Student: The target is the lectin from Boletus edulis: TYSITLRVFQRNPGRGFFSIVEKTVFHYANGGTWSEAKGTHTLTMGGSGTSGVLRFMSDKGELITVAVGVHNYKRWCDVVTGLKPEETALVINPQYYNNGPRAYTREKQLAEYNVTSVVGTRFEVKYTVVEGNNLEANVIFS

The starting antibody Fv is: VH: QITLKESGPTLVKPTQTLTLTCTVSGFSLTEYDVNWIRQPPGKALEWLGVINWDDDKGYNAAFMSRLTITKDNSKNQVVLTMNNMDPVDTATYYCAREDNNDLKDLLDYWGQGTLVTVSS VL: DIQMTQSPSSLSASVGDRVTITCKASQDINNNLAWYQQKPGKAPKLLIYDATNRYTGVPDRFSGSGYGTDFTFTISSLQPEDIATYFCQQKDKHPWTFGQGTKLEIK

Co-folded model of the target and the binder:
């Protein structure tokens, strides 16, 4: 059993304010769900092998995804930027599995990842609790 | 009826590789996890590792350089392989089912165990 | 790794006595603790999970309490069939770790 609690910080409003437009869970056994409280988002998972994706859209139309999960009992994360409208979380979440185009990223089991989009927005996912059943991470837009 | 049974050699020589098979019945390896745990004589249980419903594997770092867990869902078998055995590895080896339903993570059914002695 | 320290290491009591065994974790494990009974030559049997919940079929004389680092297992009225070694286990993070056990004997 695992949970990953995400705290979202938006530090550069000049690049647009991001809102969640889609939440997915993929490749799960019992207990694959997202919940929300007080500005945090928690993915609850029945065990290792599960992941979830949040798709964000800015008020200027920029689309990105944040992926988090557990693989071989270690957390992983990813950020995909520059998304077209048809590149939804529902399309992207499975791409981390079954030798899909993003499977290698899941297998790296990263505790942090950052990227700057072509329009200059910086995205960071960084776990602050990196092991145990109750994981925590910050998601920072700047 | 849920059962787990460990099988394999009971005596190995130092440096040899141990292979133990856990044969399960009454549940599916695609729905439940199987853990390997050992108990040296007169000592505490030591968790070795787990293989789960999704074929994810977790290992105790103290053993992970010489430990491999695999499974075959169709044969209802989970296999422990441990390289470079040493007399300190003498222990009773158990496989146990882990039930993660309702987020409980229970070791609810255990095999009877098999004593493995490592000596010349 | 999270160390689990039990006390006492052995205990002798009479039928009908209240028996208490403690378990201390080296760091906060919330309620992620289980208690097991192990009779000689047998596999462990799960008694208590999540620190306080009795597993299915476990008699109500067995109970657990605690949260964080300090946990207590109690047998309210000892029965002859309770001769065994009892131990705790943390399930907060891998590797899962076990207490060294408390050997319980009847006077």
């Amino acid at each position: 059993t695992y949970s990953i609690t995400l705290r979202v910080f938006q530090r550069n409003p000049g690049r647009g304010f991001f809102s969640i437009v889609e939440k997915t869970v993929f490749h799960y056994a019992n207990g694959g769900t997202w919940s929300e409280a007080k500005g945090t988002h928690t993915l609850t998972m029945g065990g290792s092998g599960t992941s979830g994706v949040l798709r964000f859209m800015s008020d200027k139309g920029e689309l990105i995804t944040v992926a988090v999960g557990v693989h071989n009992y270690k957390r992983w994360c990813d950020v995909v930027t520059g998304l077209k409208p048809e590149e939804t979380a529902l399309v992207i979440n499975p791409q981390y599995y079954n030798n899909g185009p993003r499977a290698y990223t899941r297998e790296k089991q990263l505790a942090e990842y950052n990227v700057t989009s072509v329009v200059g927005t910086r995205f960071e996912v960084k776990y602050t609790v990196v092991e145990g059943n109750n994981l925590e991470a910050n998601v920072i837009f700047s | 009826q849920i059962t787990l049974k460990e099988s394999g050699p009971t005596l190995v020589k130092p440096t040899q590789t141990l292979t133990l098979t856990c044969t399960v019945s009454g549940f599916s390896l695609t729905e439940y996890d199987v853990n390997w745990i050992r108990q040296p004589p007169g000592k505490a249980l030591e968790w070795l590792g787990v293989i789960n419903w999704d074929d994810d594997k977790g290992y105790n770092a103290a053993f992970m350089s010489r430990l491999t867990i695999t499974k075959d869902n169709s044969k209802n078998q989970v296999v422990l392989t441990m390289n470079n055995m040493d007399p300190v590895d003498t222990a009773t080896y158990y496989c146990a089912r882990e039930d993660n339903n309702d987020l409980k993570d229970l070791l609810d059914y255990w095999g009877q165990g098999t004593l493995v002695t490592v000596s010349s | 790794d999270i160390q689990m320290t039990q006390s006492p290491s052995s205990l002798s009591a009479s039928v009908g006595d209240r028996v208490t065994i403690t378990c201390k974790a080296s760091q906060d494990i919330n309620n992620n603790l289980a208690w097991y009974q192990q009779k000689p030559g047998k596999a462990p049997k799960l008694l208590i999970y999540d620190a306080t919940n009795r597993y299915t079929g476990v008699p109500d004389r067995f109970s657990g309490s605690g949260y964080g680092t300090d946990f207590t297992f109690t047998i309210s009225s000892l029965q002859p069939e309770d001769i065994a070694t009892y131990f705790c286990q943390q399930k907060d993070k891998h590797p899962w770790t076990f207490g060294q056990g408390t050997k319980l004997e009847i006077k």

All structures and binding effects here are computed, not measured.

The first variant changes H:Asp54 to Tyr in CDR-H2 and H:Asn101 to Gln in CDR-H3 (H: and L: mark the heavy and light chains, each numbered sequentially; target residues have no prefix). What happens?

Tutor: Predicted affinity is about the same, so the starting design remains the current lead. H:Tyr54 trades the aspartate's hydrogen bond to His27 for packing against Tyr28, Gly49 and Tyr97, while H:101 only grazes Asn30 either way. Two light-chain hydrogen bonds to Asn133 also disappear, so gains and losses may cancel.

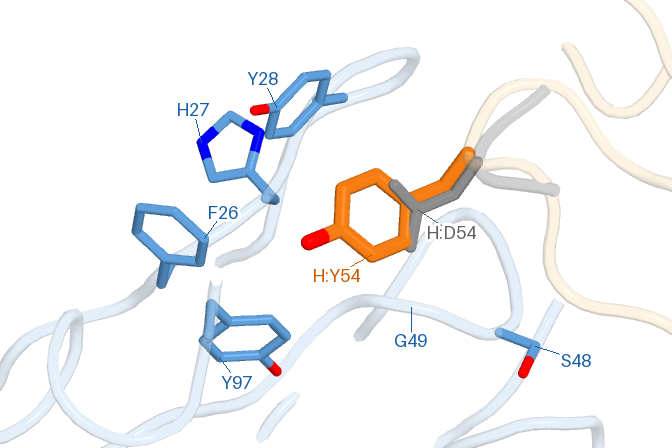
H:Asp54 to Tyr near His27, Tyr28, Gly49 and Tyr97, with the old side chain gray, the new one orange and target residues blue. Only one of the repeated predictions is pictured each time, with dashes for its possible hydrogen bonds; the text counts only contacts that most of the models share.

Student: What about H:Leu103 to Phe in CDR-H3, with L:Asn30 to His in CDR-L1?

Tutor: The calculation favors this pair, which becomes the current lead. The leucine rests against Thr1 and Thr44; the phenylalanine also reaches Gly31, Met45 and Gly46, and its backbone hydrogen-bonds to Thr1. Glycines leave the main chain exposed, which plausibly suits a flat ring. L:His30 turns a marginal contact with Asn134 into a hydrogen bond, so either substitution could be contributing.

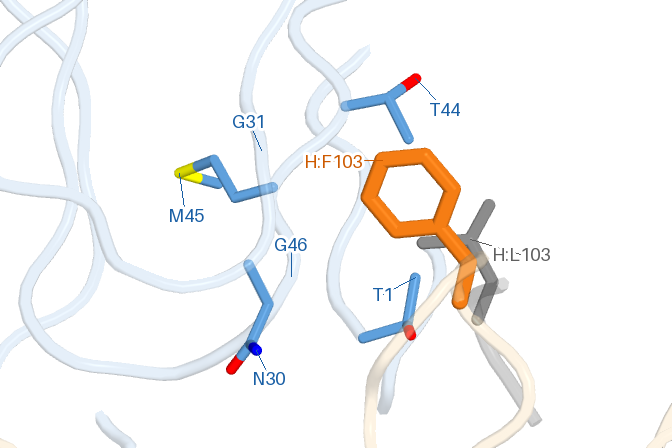
H:Leu103 to Phe among Thr1, Gly31, Thr44, Met45 and Gly46.

Student: And L:His30 to Ser, L:Thr52 to Ser and L:Lys93 to Ser, one in each light-chain CDR?

Tutor: The modelled interface improves slightly, and all three are carried forward. L:Ser93 gives up the lysine's salt bridge to Glu131 and hydrogen-bonds to the backbone of Asn133. L:Ser30 lets go of Asn134, and L:52 has no steady contact before or after. Nearby, two backbone bonds to Asn133 are lost, while L:Asp92 gains a bond to Asn134 and L:His94 one to Tyr2. CDR-L3 seems to settle differently, though no single substitution can take the credit.

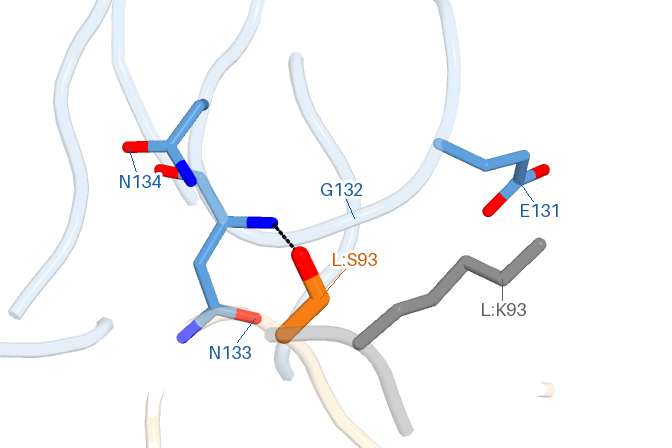
L:Lys93 to Ser beside Glu131, Gly132, Asn133 and Asn134.

Student: How does H:Gly58 to Met, in CDR-H2, fare?

Tutor: It is expected to help slightly and joins the current lead. Glycine hardly reaches Tyr73, whereas methionine lies against it, and a flexible, sulfur-containing side chain is generally a good partner for an aromatic ring. H:Phe103 also picks up Gly32.

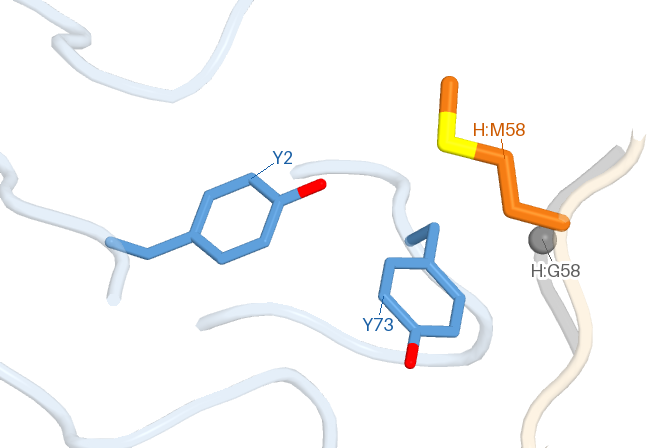
H:Gly58 to Met with Tyr2 and Tyr73.

Student: Suppose we change H:Asp54 to Ser and, in CDR-H3, H:Asn100 to Gln?

Tutor: Predicted affinity is much lower, so neither is kept. H:Ser54 loses the contact with His27 and only skims Ser48 and Gly49. H:Asn100 sits against Asn30 and Gly46; the glutamine keeps Gly46 and hydrogen-bonds to Asn30 and the Gly47 backbone. Meanwhile, H:Glu31 loses its backbone bond to Asn30, and H:Phe103 loses Gly31. The longer amide may disturb its neighbors, but this mixed exchange doesn't readily explain so large a drop.

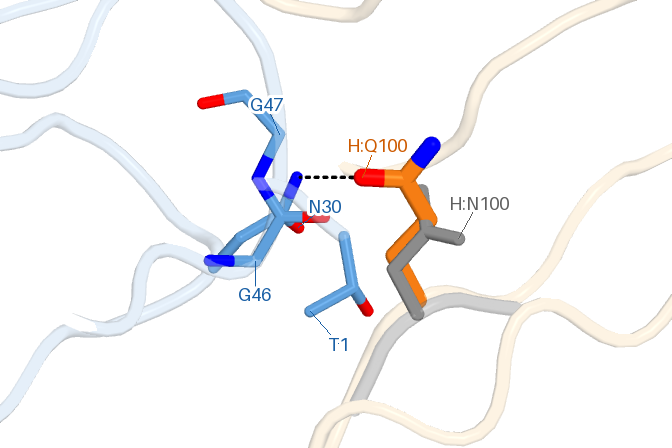
H:Asn100 to Gln near Thr1, Asn30, Gly46 and Gly47.

Student: What comes of H:Asp54 to His together with H:Phe103 to Thr?

Tutor: The modelled interface deteriorates sharply, and the current lead stands. The phenylalanine spans Thr1, Gly31 to Thr33 and Thr44 to Gly46, while the short, branched threonine reaches only Thr1. H:His54 meets Tyr28 and Gly49 instead of His27, and H:Trp53 loses His27 and Gly49. The missing phenyl ring is a likely cause, although the histidine may share the blame.

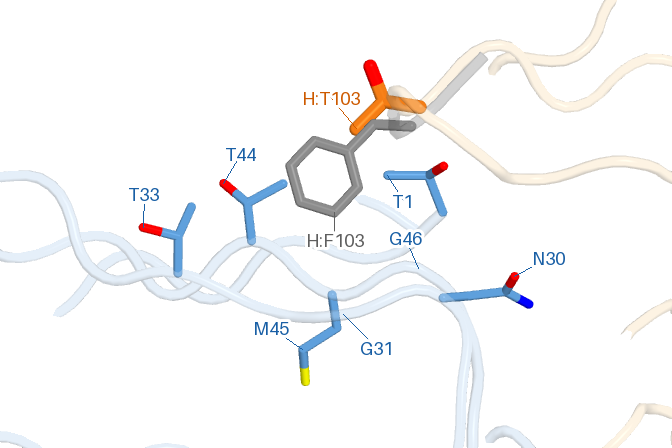
H:Phe103 to Thr with Thr1, Gly31, Thr33, Thr44, Met45 and Gly46.

Student: And H:Phe103 to Leu alone, restoring the starting residue?

Tutor: That is computed to be unfavorable, so phenylalanine stays. Leucine retains only Thr1 and Thr44 and lacks the backbone bond to Thr1; light-chain contacts with Asn134 and Tyr2 also go. This variant isolates the position, and it suggests that hydrophobicity alone is not enough: the breadth of the ring probably matters.

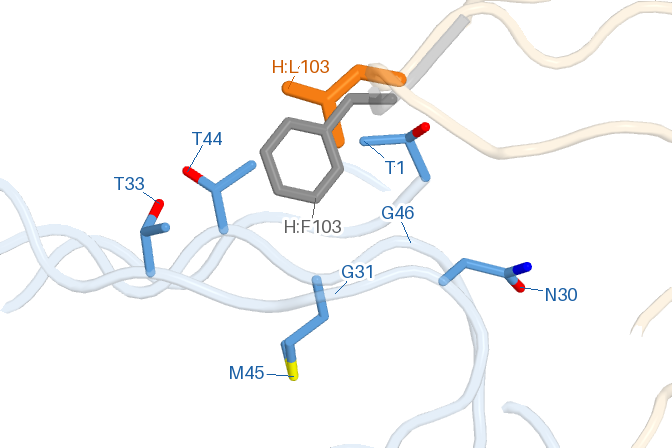
H:Phe103 to Leu, shown with Thr1, Gly31, Thr33 and Thr44 to Gly46.

Student: What does L:Ser93 to Tyr do in CDR-L3?

Tutor: It is expected to hurt and is dropped. In the current lead's model, the serine lightly brushes Gly132, Asn133 and Asn134. Tyrosine leans on Gly132, but neighboring L:Asp92 loses a hydrogen bond to Asn134. H:Asn100 gains one to the Gly46 backbone, apparently without compensating. A bulky ring may fit poorly beside this target loop.

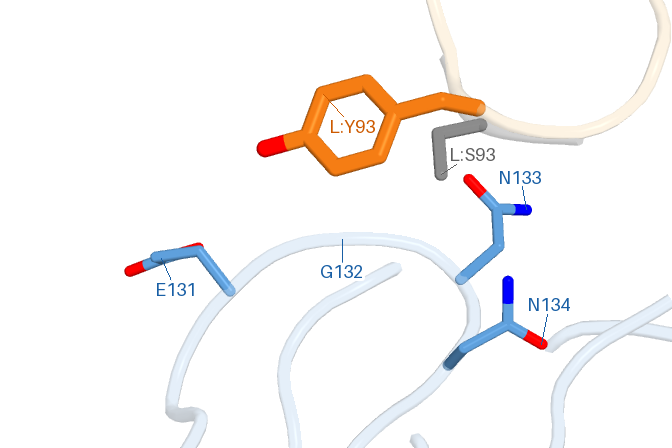
L:Ser93 to Tyr alongside Glu131, Gly132, Asn133 and Asn134.

Student: How about H:Glu31 to Gln in CDR-H1, plus H:Phe103 to Asn?

Tutor: The pair is strongly disfavored by the calculation and is not adopted. H:31 bonds to Asn30 through its backbone with either side chain. H:Asn103 holds on to Thr1, backbone bond included, but loses the rest of the ring's packing. That points toward H:103, though removing the glutamate's charge could matter too.

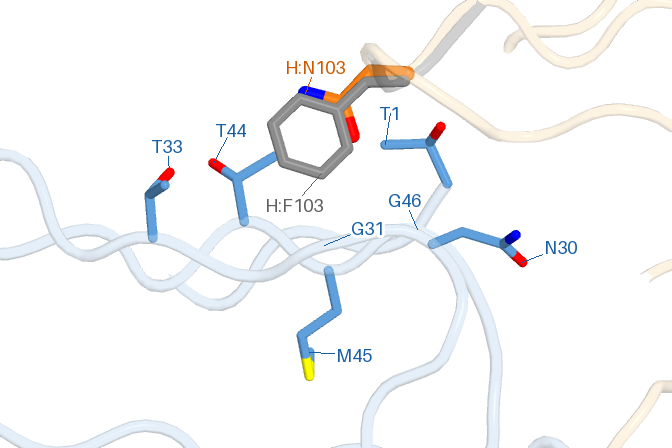
H:Phe103 to Asn near Thr1, Gly31, Thr33, Thr44, Met45 and Gly46.

Student: What is the result for H:Met58 to Ser?

Tutor: Predicted affinity is far lower, and methionine is retained. Serine still touches Tyr73, but H:Phe103 loses Gly32, and L:His94 loses its packing with Tyr2 and its backbone bond to Asn133, although L:Asp92 gains one there. A small hydroxyl side chain may suit this spot poorly. Size alone cannot be the reason, since glycine trails methionine only slightly, and the contacts leave the scale of the loss unexplained.

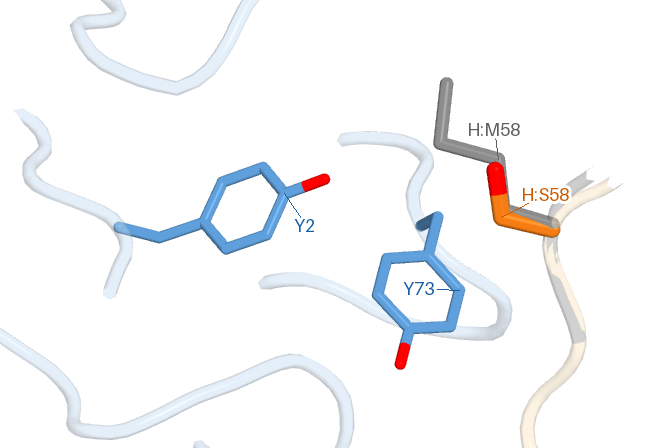
H:Met58 to Ser beside Tyr2 and Tyr73.

Student: Back in CDR-L3, what about L:Asp92 to Gln with L:Ser93 to Leu?

Tutor: Together they are computed to be unfavorable, leaving the current lead in place. The aspartate makes two hydrogen bonds to Asn134, and glutamine loses the one from the backbone. Leucine, like serine, makes only glancing contact with Gly132 and Asn133, so its bulk adds little packing. H:Phe103 and L:His94 also shed contacts, though H:Asp54 gains some. Larger residues may shift this loop, but their effects cannot be separated here.

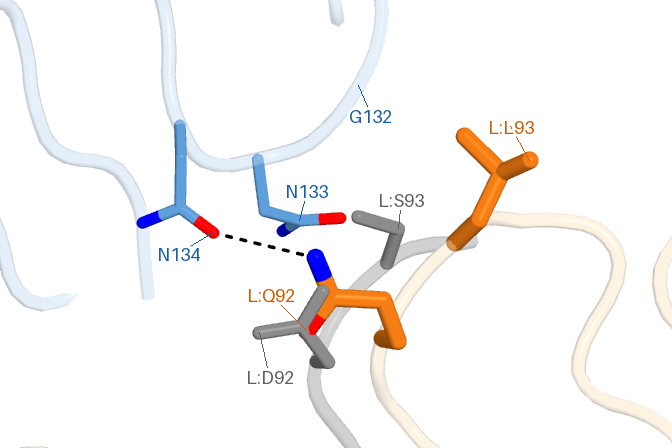
L:Asp92 to Gln and L:Ser93 to Leu with Gly132, Asn133 and Asn134.

Student: And L:Ser30 to Asn, the residue CDR-L1 starts with?

Tutor: The calculation is essentially indifferent, so serine stays. Neither side chain holds a steady contact with the target, which probably explains the tolerance. Elsewhere, H:Asp54 and H:Asn100 each gain a hydrogen bond, while L:Asp92 loses one and H:Phe103 loses Gly32.

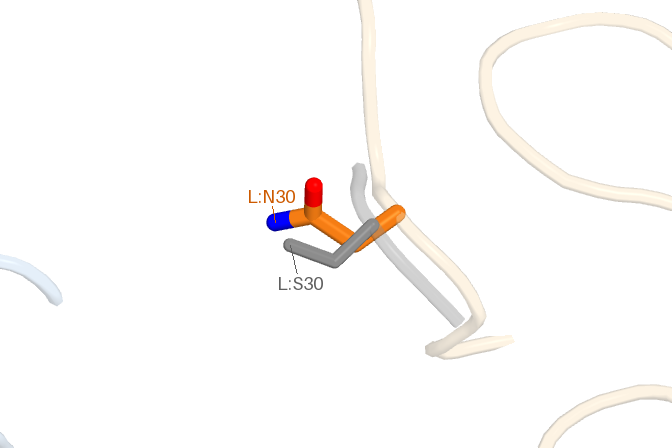
L:Ser30 to Asn, with no target residue close enough to be drawn.

Student: What happens with H:Asp54 to Tyr and, in CDR-H3, H:Asp105 to Leu?

Tutor: This is expected to hurt badly, and both are discarded. The variant cannot be placed reliably on the target, so its contacts are unknown. In the current lead, H:Asp54 touches His27, and H:Asp105 hydrogen-bonds to both the backbone and side chain of Thr1, which a leucine side chain cannot do. Because H:Tyr54 also appears in the neutral first variant, H:Leu105 is the likelier culprit, though the backgrounds differ.

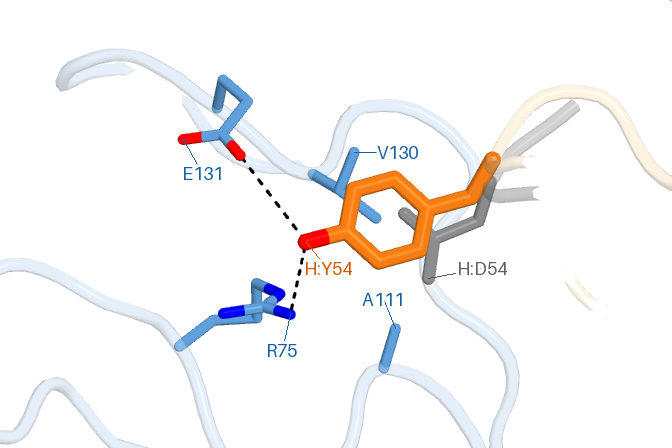
H:Asp54 to Tyr, with the old binder laid onto the new pose, near Arg75, Ala111, Val130 and Glu131.

Student: How does H:Asp33 to Glu in CDR-H1 turn out?

Tutor: Predicted affinity is slightly higher, making this the current lead. Aspartate scarcely reaches Tyr73, while glutamate hydrogen-bonds to it. The extra methylene presumably brings the same charged group within range. H:Asn101 also gains packing against Asn30.

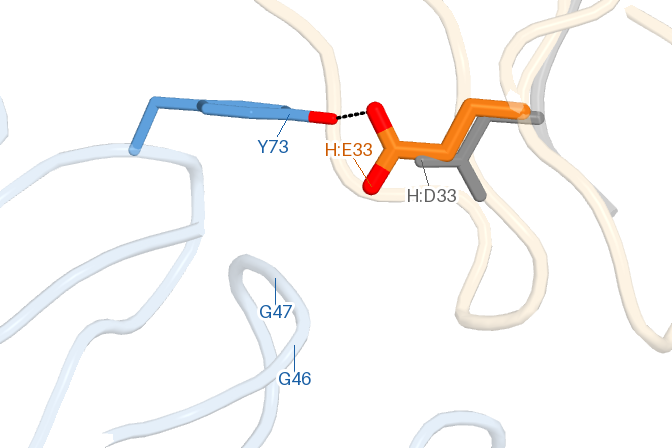
H:Asp33 to Glu with Gly46, Gly47 and Tyr73.

Student: And H:Lys57 to Leu in CDR-H2?

Tutor: The modelled interface is about as good as before, and lysine is kept. Both residues hydrogen-bond to Asn72 through their backbone, which is probably why swapping a charged side chain for a hydrophobic one matters so little.

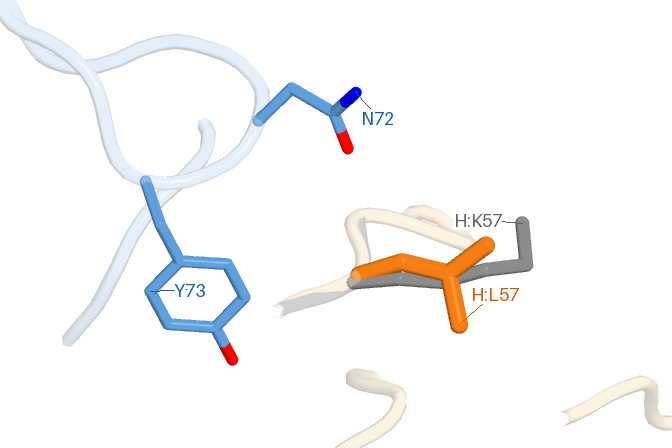
H:Lys57 to Leu next to Asn72 and Tyr73.

Student: Which design is best overall?

Tutor: The one carrying H:Asp33 to Glu, H:Gly58 to Met, H:Leu103 to Phe, L:Asn30 to Ser, L:Thr52 to Ser and L:Lys93 to Ser. The calculation strongly favors it over the start and models its interface with confidence. Its sequence is: VH: QITLKESGPTLVKPTQTLTLTCTVSGFSLTEYEVNWIRQPPGKALEWLGVINWDDDKMYNAAFMSRLTITKDNSKNQVVLTMNNMDPVDTATYYCAREDNNDFKDLLDYWGQGTLVTVSS VL: DIQMTQSPSSLSASVGDRVTITCKASQDISNNLAWYQQKPGKAPKLLIYDASNRYTGVPDRFSGSGYGTDFTFTISSLQPEDIATYFCQQKDSHPWTFGQGTKLEIK

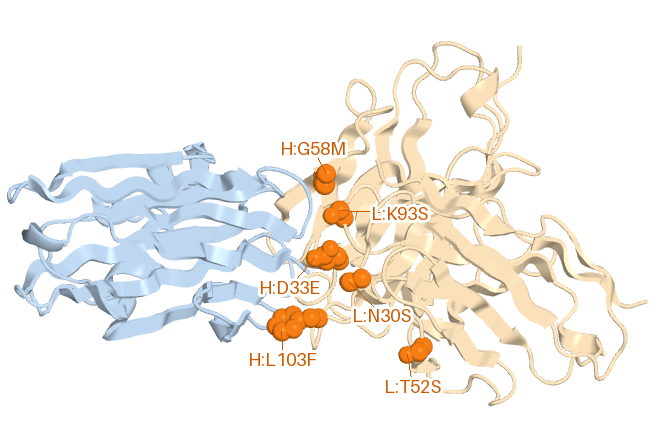
The whole final complex, with the target pale blue, the binder pale orange and side chains that differ from the start as orange spheres.

Student: So what does this target want from a binder?

Tutor: The predictions favor a broad aromatic side chain at H:103, where phenylalanine covers Thr1 and the glycine-rich surface beside it. Around Tyr73, they favor methionine at H:58 for packing and, modestly, glutamate at H:33 for a hydrogen bond. In CDR-L3, they lean toward a small polar residue at L:93, with L:Asp92 and L:His94 bonding to Asn134, Asn133 and Tyr2.

H:Asp105, which grips Thr1, looks worth preserving, as do H:Asp54 and H:Asn100, though all three are changed only in pairs. H:Trp53 lies against His27 to Ala29, and H:Asn52 and H:Asp56 bond to Ser48, but no variant tests them. L:30 and H:57 tolerate the single substitutions tried.

The predictions argue against smaller residues at H:103, serine at H:58, bulk at L:93 and, less certainly, a hydrophobic residue at H:105.